# Shaping a nanobody against a restriction endonuclease

The target was a restriction endonuclease from Candidatus Tokpelaia sp., possibly a single domain of it.

Target sequence: MPAALDIAHNNILPWCASAGFAFGLSCFFTKRRKMAKIPDLTIMKSNHGKSFAFPDIIETIYDRKVIKFSNPSLLLQLKSAANNTISIINSLPGWTGRVNEFGNYVEIKFAEECLKLGLKYTSPKTTKGGIRATGYPDGFIDDAYPCYVEIKTYADGSENSSFRSFYFSPSASPKITQDASHLLVGFATTKTARLVSGKAHFTDMFLKQVKLKLEFQQNNKHIYNPAQLLQGQL

Starting nanobody, numbered sequentially rather than by an antibody scheme: EVQLVESGGGLVQPGGSLRLSCTASGMTGSILGMGWYRQAPGNQRELAATILSDGDAYYADSVKGRFTISRDKNTVYLQMNSLKPEDTAVYYCHLFLLLGGRILELYWGQGTQVTVSS

Predicted structure:
Amino acid sequence: MPAALDIAHNNILPWCASAGFAFGLSCFFTKRRKMAKIPDLTIMKSNHGKSFAFPDIIETIYDRKVIKFSNPSLLLQLKSAANNTISIINSLPGWTGRVNEFGNYVEIKFAEECLKLGLKYTSPKTTKGGIRATGYPDGFIDDAYPCYVEIKTYADGSENSSFRSFYFSPSASPKITQDASHLLVGFATTKTARLVSGKAHFTDMFLKQVKLKLEFQQNNKHIYNPAQLLQGQL
Amino acid sequence: EVQLVESGGGLVQPGGSLRLSCTASGMTGSILGMGWYRQAPGNQRELAATILSDGDAYYADSVKGRFTISRDKNTVYLQMNSLKPEDTAVYYCHLFLLLGGRILELYWGQGTQVTVSS
């Protein structure tokens, strides 16, 4: 259907006189909405490597406030859940799953210990109502003082290293849907996939500096598809 | 799609007993825990009892020794003995579910009224 015709219910008009551009307006405009302009790339380039406070990032990108954590009774409960998590994991057979999945295992045990204390630790929903396993944050506690929770494991003794421990990639459908406190709970790990007793670190996510590292990515279905090339295939 | 069907509430004299049950259906994940929260008028929902997938049971201090939680597959039971007027509340079944090995969800029943009065 080349320009005109079948698009009557699109409230248009006449763009039909424009030749050959396949003004399948919905198709054309949908692609255009997802593409940024070149000046936007220049602005992004100028910000690569710059740091921003975490609350400013969340407020700017998601229009949500990061509330300073000031709930001592919840903190005491979370510390108790964390200590119980360490005890339970260290009493079980050693971790035999993939090394990169140990943090997920720790999160599940932490969530179980939260349930024992009456805390409602769940995976947060996205702005579209679905649930996504990946990305920040890991969990949400639905309390009179709502709190997002990120669970991290780190090698014991690496607390002061420059090794990247926190990674945040903004999403068009974020898991941050309300103003809330944000906590990170870090569990120190041993070389034998245990947790160090008494060593759970709690961070109120009022980080002064979170570094912006720009990344462009594309998957195989675009790289190896001739229809996704601006020029003909080789 | 997940549904929790509760039963067993009602009116009972102080010192009496009731047995609540809750059956979960429509799940596609692993049950990590099931149990009961309760909510008296004007109060927030609070834990009464929960039982985890390993069979360990946990109770609020206010019900320890009087309530017993047990589970048979997808059904959880709360035996409530020596009931007191302070136990008057709506009792909500909860289901703690692990989907796909990563996603933690908490589901609630519609609630059943327990009233303890002379």

Every structure and every effect on binding described here was predicted by computation, not measured.

## CDR3 and its neighbors in CDR1

The first round made I103N/E105K, and the binder was predicted to bind the target less readily. In the binder's CDR3 loop, Ile103 had rested against the target's Ile131 and Ala133, and Glu105 against Ile131. Asn103 kept only Ile131, while Lys105 just grazed Ile131 and Thr122. Other binder residues lost contacts too, including Arg102's hydrogen bond to the Ala133 backbone. A polar asparagine may have suited this nonpolar patch poorly, but the two changes could not be judged separately. The starting design remained the baseline, the best so far.

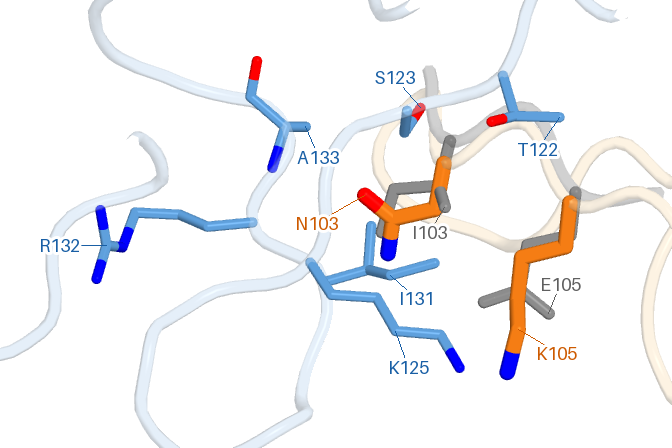
I103N/E105K near the target's Thr122, Ile131 and Ala133, with old side chains in gray, new ones in orange and target residues in blue. Here and below, any dashes link polar atoms that lie close in one sampled model; the text goes by what most predictions agree on, which may be fewer bonds.

Round two swapped in L32M, and the modelled binding ended up much like the baseline's. In CDR1, Leu32 had only skimmed Ile108 and Glu112 on the target's helix. The longer, flexible methionine settled against Glu112, and the binder's Leu104 picked up Ile108. The extra contact brought no clear benefit, so leucine stayed.

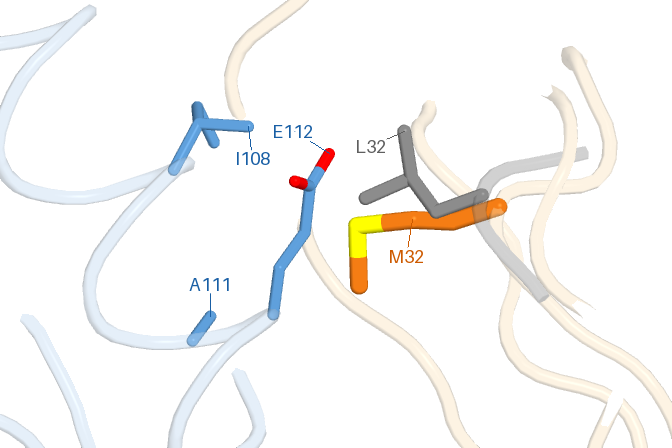
L32M beside the target's Ile108, Ala111 and Glu112.

In round three, the prediction was that I31L/L104F would make binding stronger. Binder position 31 had no lasting contact with the target before or after. Leu104 had sat against the target's Ala111, Tyr121 and Thr122, with its backbone hydrogen-bonded to Ser123. Phe104 preserved all of this and also reached Glu107 and Ile108, although the binder's Arg102 lost its hydrogen bond to Ala133.

The broad ring plausibly filled the space between the target's helix and the adjoining loop better than leucine had, though a contribution from I31L could not be excluded. Both changes entered the baseline.

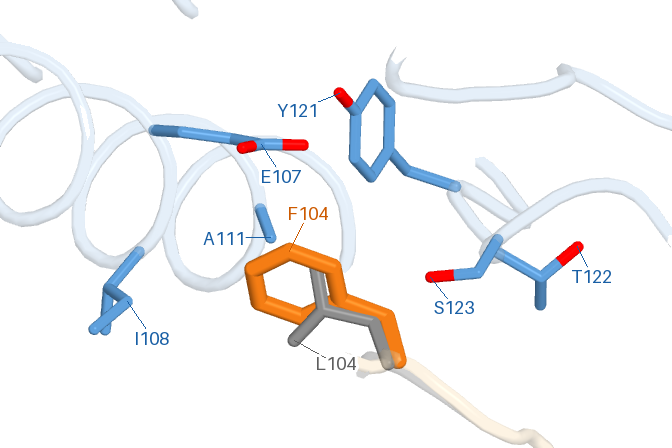
L104F among the target's Glu107, Ile108, Ala111, Tyr121, Thr122 and Ser123.

With R102I in round four, predicted binding stayed about where it was. The binder's Arg102 had leaned on the target's Ala133. Isoleucine held that contact and added Asn104, Glu107 and Ile108, while the binder's Leu32 came up against Glu112. Touching more residues was not enough to improve the design, and the positive charge seemed dispensable here. The change was not kept.

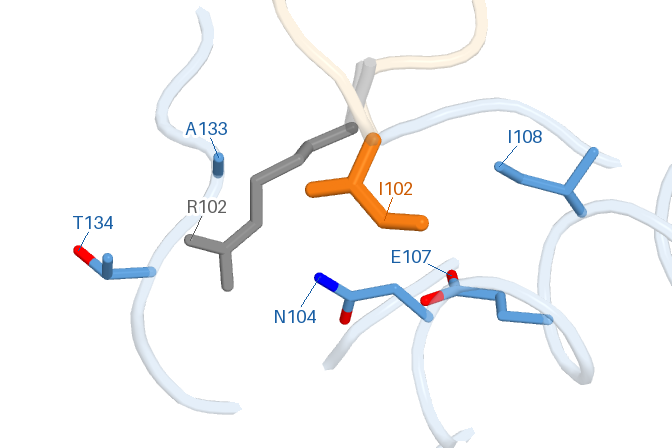
R102I near the target's Asn104, Glu107, Ile108 and Ala133.

For L98K, in round five, binding was expected to fall sharply. Leu98 in CDR3 had lain against the target's Ile108, and lysine still did. The binder even gained salt bridges, from Arg102 to the target's Glu107 and from Glu105 to its Lys125, so the contacts alone did not explain the drop. One likely cost was placing a charged group beside a hydrophobic side chain, where it would give up favorable interactions with water. Leu98 was retained.

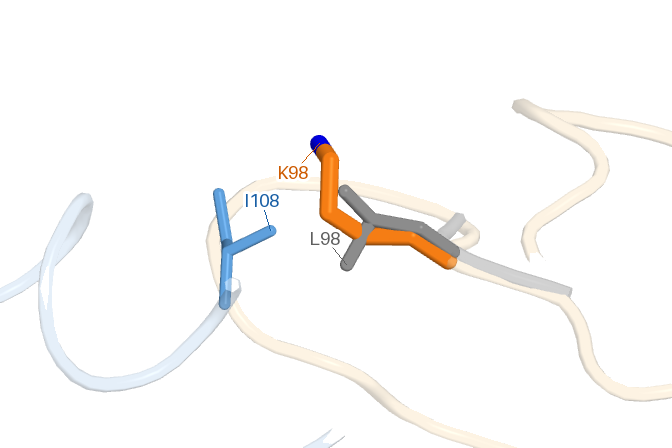
L98K next to the target's Ile108.

Round six tried R102S/F104R, and this variant was expected to bind far more weakly than the baseline. The binder's Arg102 had touched Ala133, and Phe104 had spanned the target's helix and the loop around Tyr121. After the changes, the binder could not be placed reliably on the target, so there were no new contacts to interpret. Trading a well-surrounded aromatic ring for a charged side chain was a plausible cause, but R102S may have shared the blame. Both were dropped.

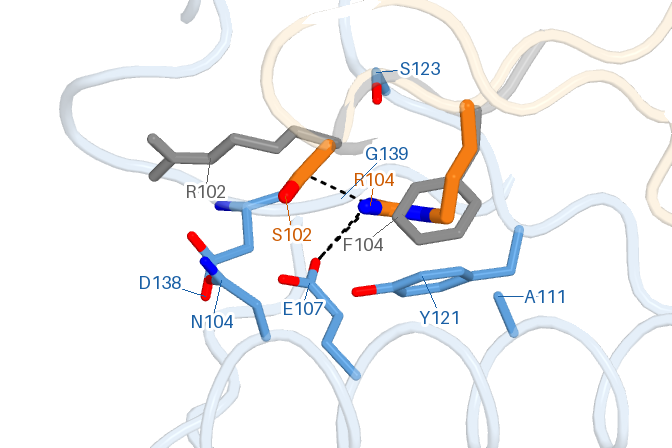
R102S/F104R with the target's Asn104, Glu107, Ala111, Tyr121 and Ser123.

Carrying F96Y in round seven, the binder was predicted to bind the target more readily. Phe96 in CDR3 had nestled against the target's Ala111, Leu115 and Tyr121. Tyrosine kept those contacts and added a hydrogen bond to the Tyr121 backbone. This suggested that the site could accommodate a polar group, with the target's backbone offering a partner beside an otherwise greasy surface. Tyr96 joined the baseline.

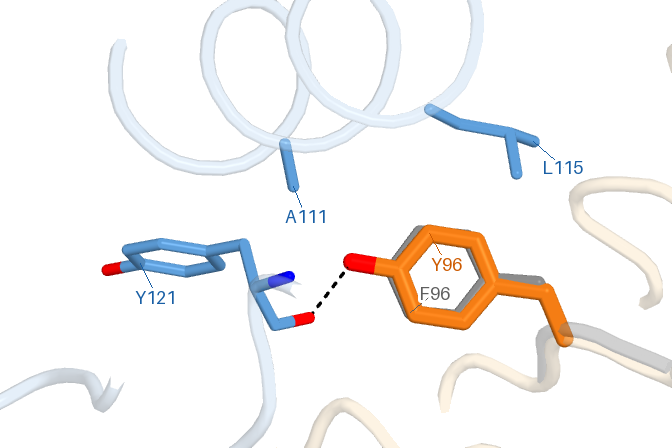
F96Y beside the target's Ala111, Leu115 and Tyr121.

Round eight put in F104Y, and the computed binding came out about level with the baseline's. The binder's Tyr104 retained the phenylalanine's contacts and formed a hydrogen bond to the backbone of the target's Ile108. The same added hydroxyl had helped at position 96, but here the new bond may only have repaid the cost of taking that group out of water. Phe104 stayed.

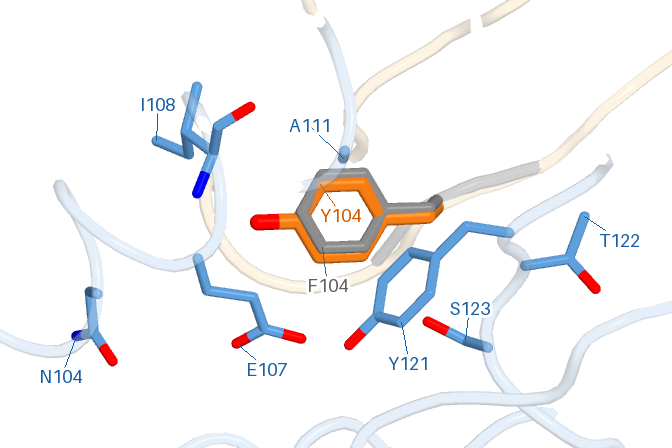
F104Y among the target's Glu107, Ile108, Ala111, Tyr121 and Ser123.

## CDR2 and the end of the target's helix

Round nine's prediction was that L52G/Y58R would make little difference to binding. In CDR2, Leu52 had covered the target's Leu115 and Lys116, while Tyr58 had lain along Lys116 and hydrogen-bonded to it. Gly52 made no consistent contact. Arg58 still touched Lys116, but lost the hydrogen bond and brought positive charges close together.

Meanwhile, the binder's Asp54 and Asp56 formed salt bridges with that same lysine, which may have offset the losses. A similar outcome thus concealed quite different local chemistry. Neither change was carried forward.

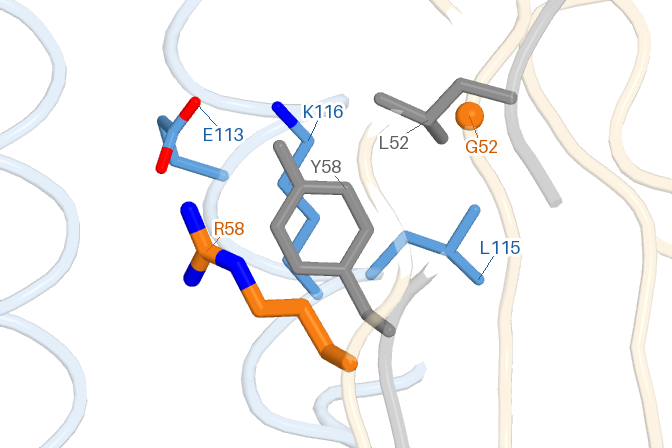
L52G/Y58R near the target's Glu113, Leu115 and Lys116.

When round ten made L52M, predicted binding went up. Like leucine, the binder's Met52 touched the target's Leu115 and Lys116, but it also extended to Glu112. Glutamate and lysine have hydrocarbon stems beneath their charged tips, and a flexible, uncharged methionine was probably well suited to lying across them while staying in touch with Leu115. Met52 became part of the baseline.

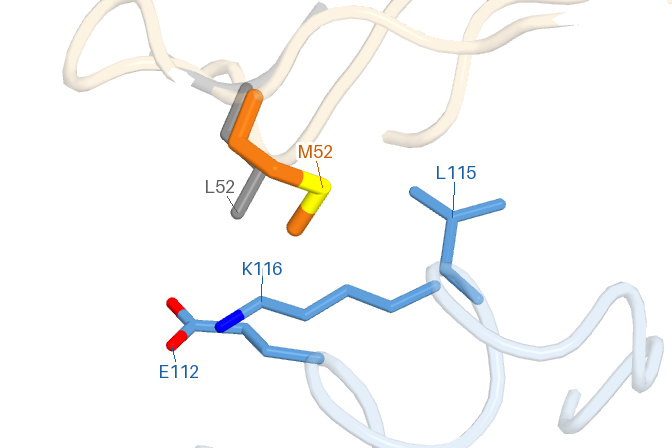
L52M beside the target's Glu112, Leu115 and Lys116.

For M52R, in round eleven, the model expected binding to drop steeply. The binder's Arg52 formed salt bridges with the target's Glu112 and Glu113, but gave up methionine's close fit along the helix and put its charge near Lys116. Over in CDR3, the Gly101 backbone also lost its hydrogen bond to the target's Asn104. Salt bridges at a protein's surface compete with water, and these apparently could not make up for the repulsion and lost contacts. Methionine stayed.

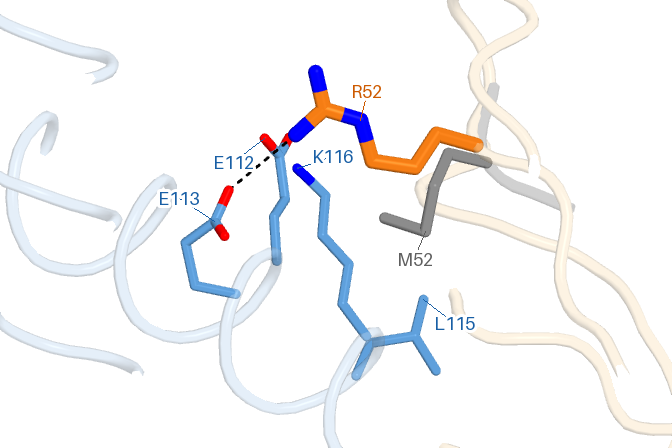
M52R with the target's Glu112, Glu113, Leu115 and Lys116.

## CDR1 along the helix

The L32Y variant of round twelve was expected to bind much more weakly than the baseline. The binder's Leu32 had by now been resting on the target's Glu112. Tyrosine added a hydrogen bond to that residue and reached Ile108, and the binder's Arg102 gained a hydrogen bond to the target's Asn104.

However, CDR3 lost other holds on the helix: Tyr96 left Ala111, Leu98 left Ile108, and Gly101 no longer bonded to Asn104. Since flexible methionine had been tolerated here, the rigid, bulky ring may have crowded out its neighbors. The change was discarded.

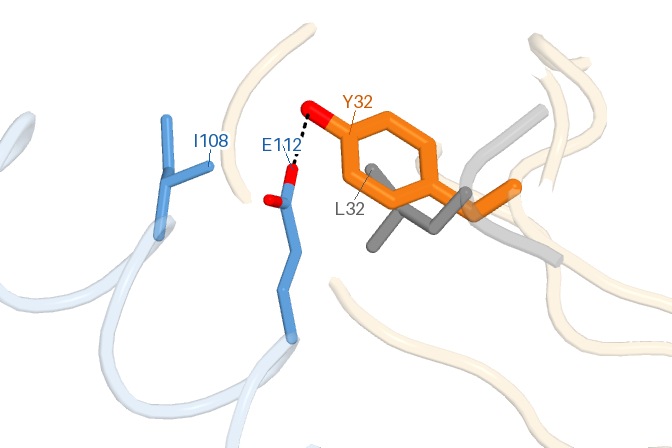
L32Y beside the target's Ile108 and Glu112.

With G33S in round thirteen, the binder was predicted to engage the target less readily. Glycine and serine at this CDR1 position both only brushed the target's Leu115. The losses appeared elsewhere in the binder, as Tyr37 eased away from the target's Gly118, Met52 from Leu115, and Tyr96 from its close fit with Tyr121. Even a small side chain may have nudged the surrounding residues or disfavored a backbone shape that glycine allowed. Gly33 was retained.

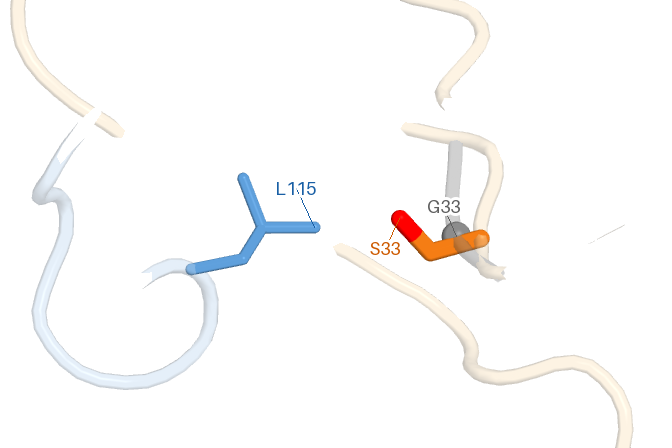
G33S near the target's Leu115.

## The flanks of CDR3

Round fourteen swapped in E105V, leaving modelled binding about the same as the baseline's. The binder's Glu105 had rested on the target's Ile131, which the shorter valine scarcely reached. Neither that contact nor the negative charge seemed essential. This hinted that the first round's setback had come from losing Ile103 or introducing lysine, more than from losing glutamate. Glu105 stayed.

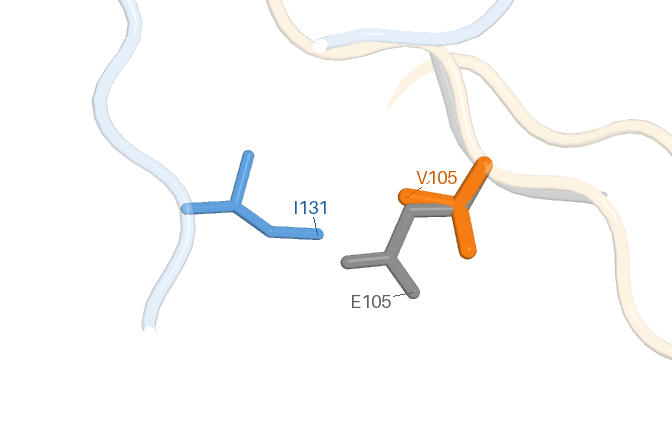
E105V next to the target's Ile131.

For Y96N, in round fifteen, binding was expected to hold roughly steady. The binder's Asn96 kept contact with the target's Leu115 but lost Ala111 and Tyr121, including the hydrogen bond to the backbone. The binder's His94 newly touched Leu115, perhaps compensating in part. Tyrosine's ring and hydrogen bond were therefore not indispensable, and the contacts did not fully explain why asparagine did as well. The baseline kept Tyr96.

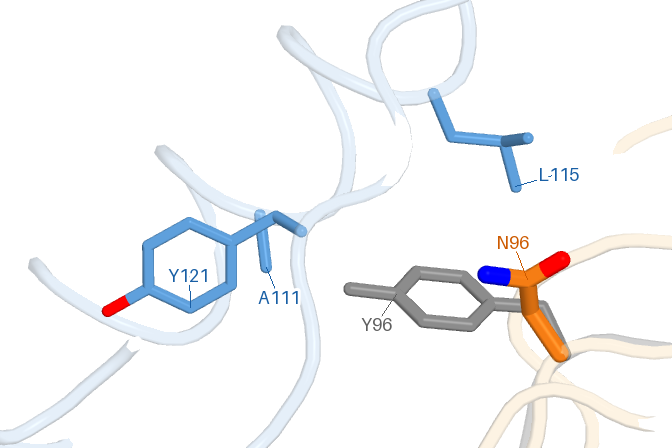
Y96N beside the target's Ala111, Leu115 and Tyr121.

## The interface as a whole

The best design carried I31L/L52M/F96Y/L104F. It was predicted to bind far better than the starting nanobody, and its interface was modelled with confidence.

Final sequence: EVQLVESGGGLVQPGGSLRLSCTASGMTGSLLGMGWYRQAPGNQRELAATIMSDGDAYYADSVKGRFTISRDKNTVYLQMNSLKPEDTAVYYCHLYLLLGGRIFELYWGQGTQVTVSS

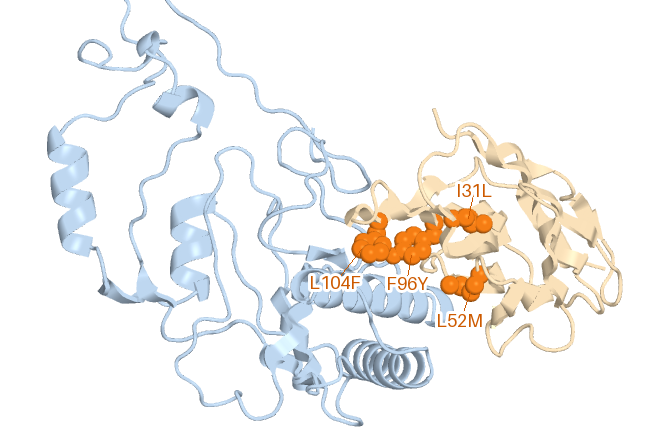
The whole final complex, with the target in pale blue, the binder in pale orange and the side chains changed by I31L/L52M/F96Y/L104F as orange spheres.

The predictions favored a binder that laid mostly uncharged side chains along the target's helix, from Asn104 to Lys116, and the loop that followed. Binder position 104 did well with an aromatic ring, either phenylalanine or tyrosine, with its backbone bonded to the target's Ser123. Position 98 favored leucine over lysine against Ile108, and position 52 did best with methionine across Glu112, Leu115 and Lys116. At position 96, tyrosine beat phenylalanine and asparagine roughly matched tyrosine, suggesting a preference for a neutral side chain with a polar group.

Around these positions, the binder's Ile103 covered the target's Ile131 and Ala133, Tyr58 held Lys116, and Tyr37, Leu47, Leu106 and Trp108 met the loop at Gly118 and Lys120. None of those binder residues was varied alone. Positions 102 and 105 had some freedom, accepting isoleucine and valine respectively.

The predictions argued against a positive charge at binder positions 52 and 98, and probably at 104. They also favored leaving room in CDR1, with leucine or methionine rather than tyrosine at 32, and glycine at 33. On this target, new salt bridges or hydrogen bonds were a poor trade when they came with a loosening of CDR3's modelled hold on the helix.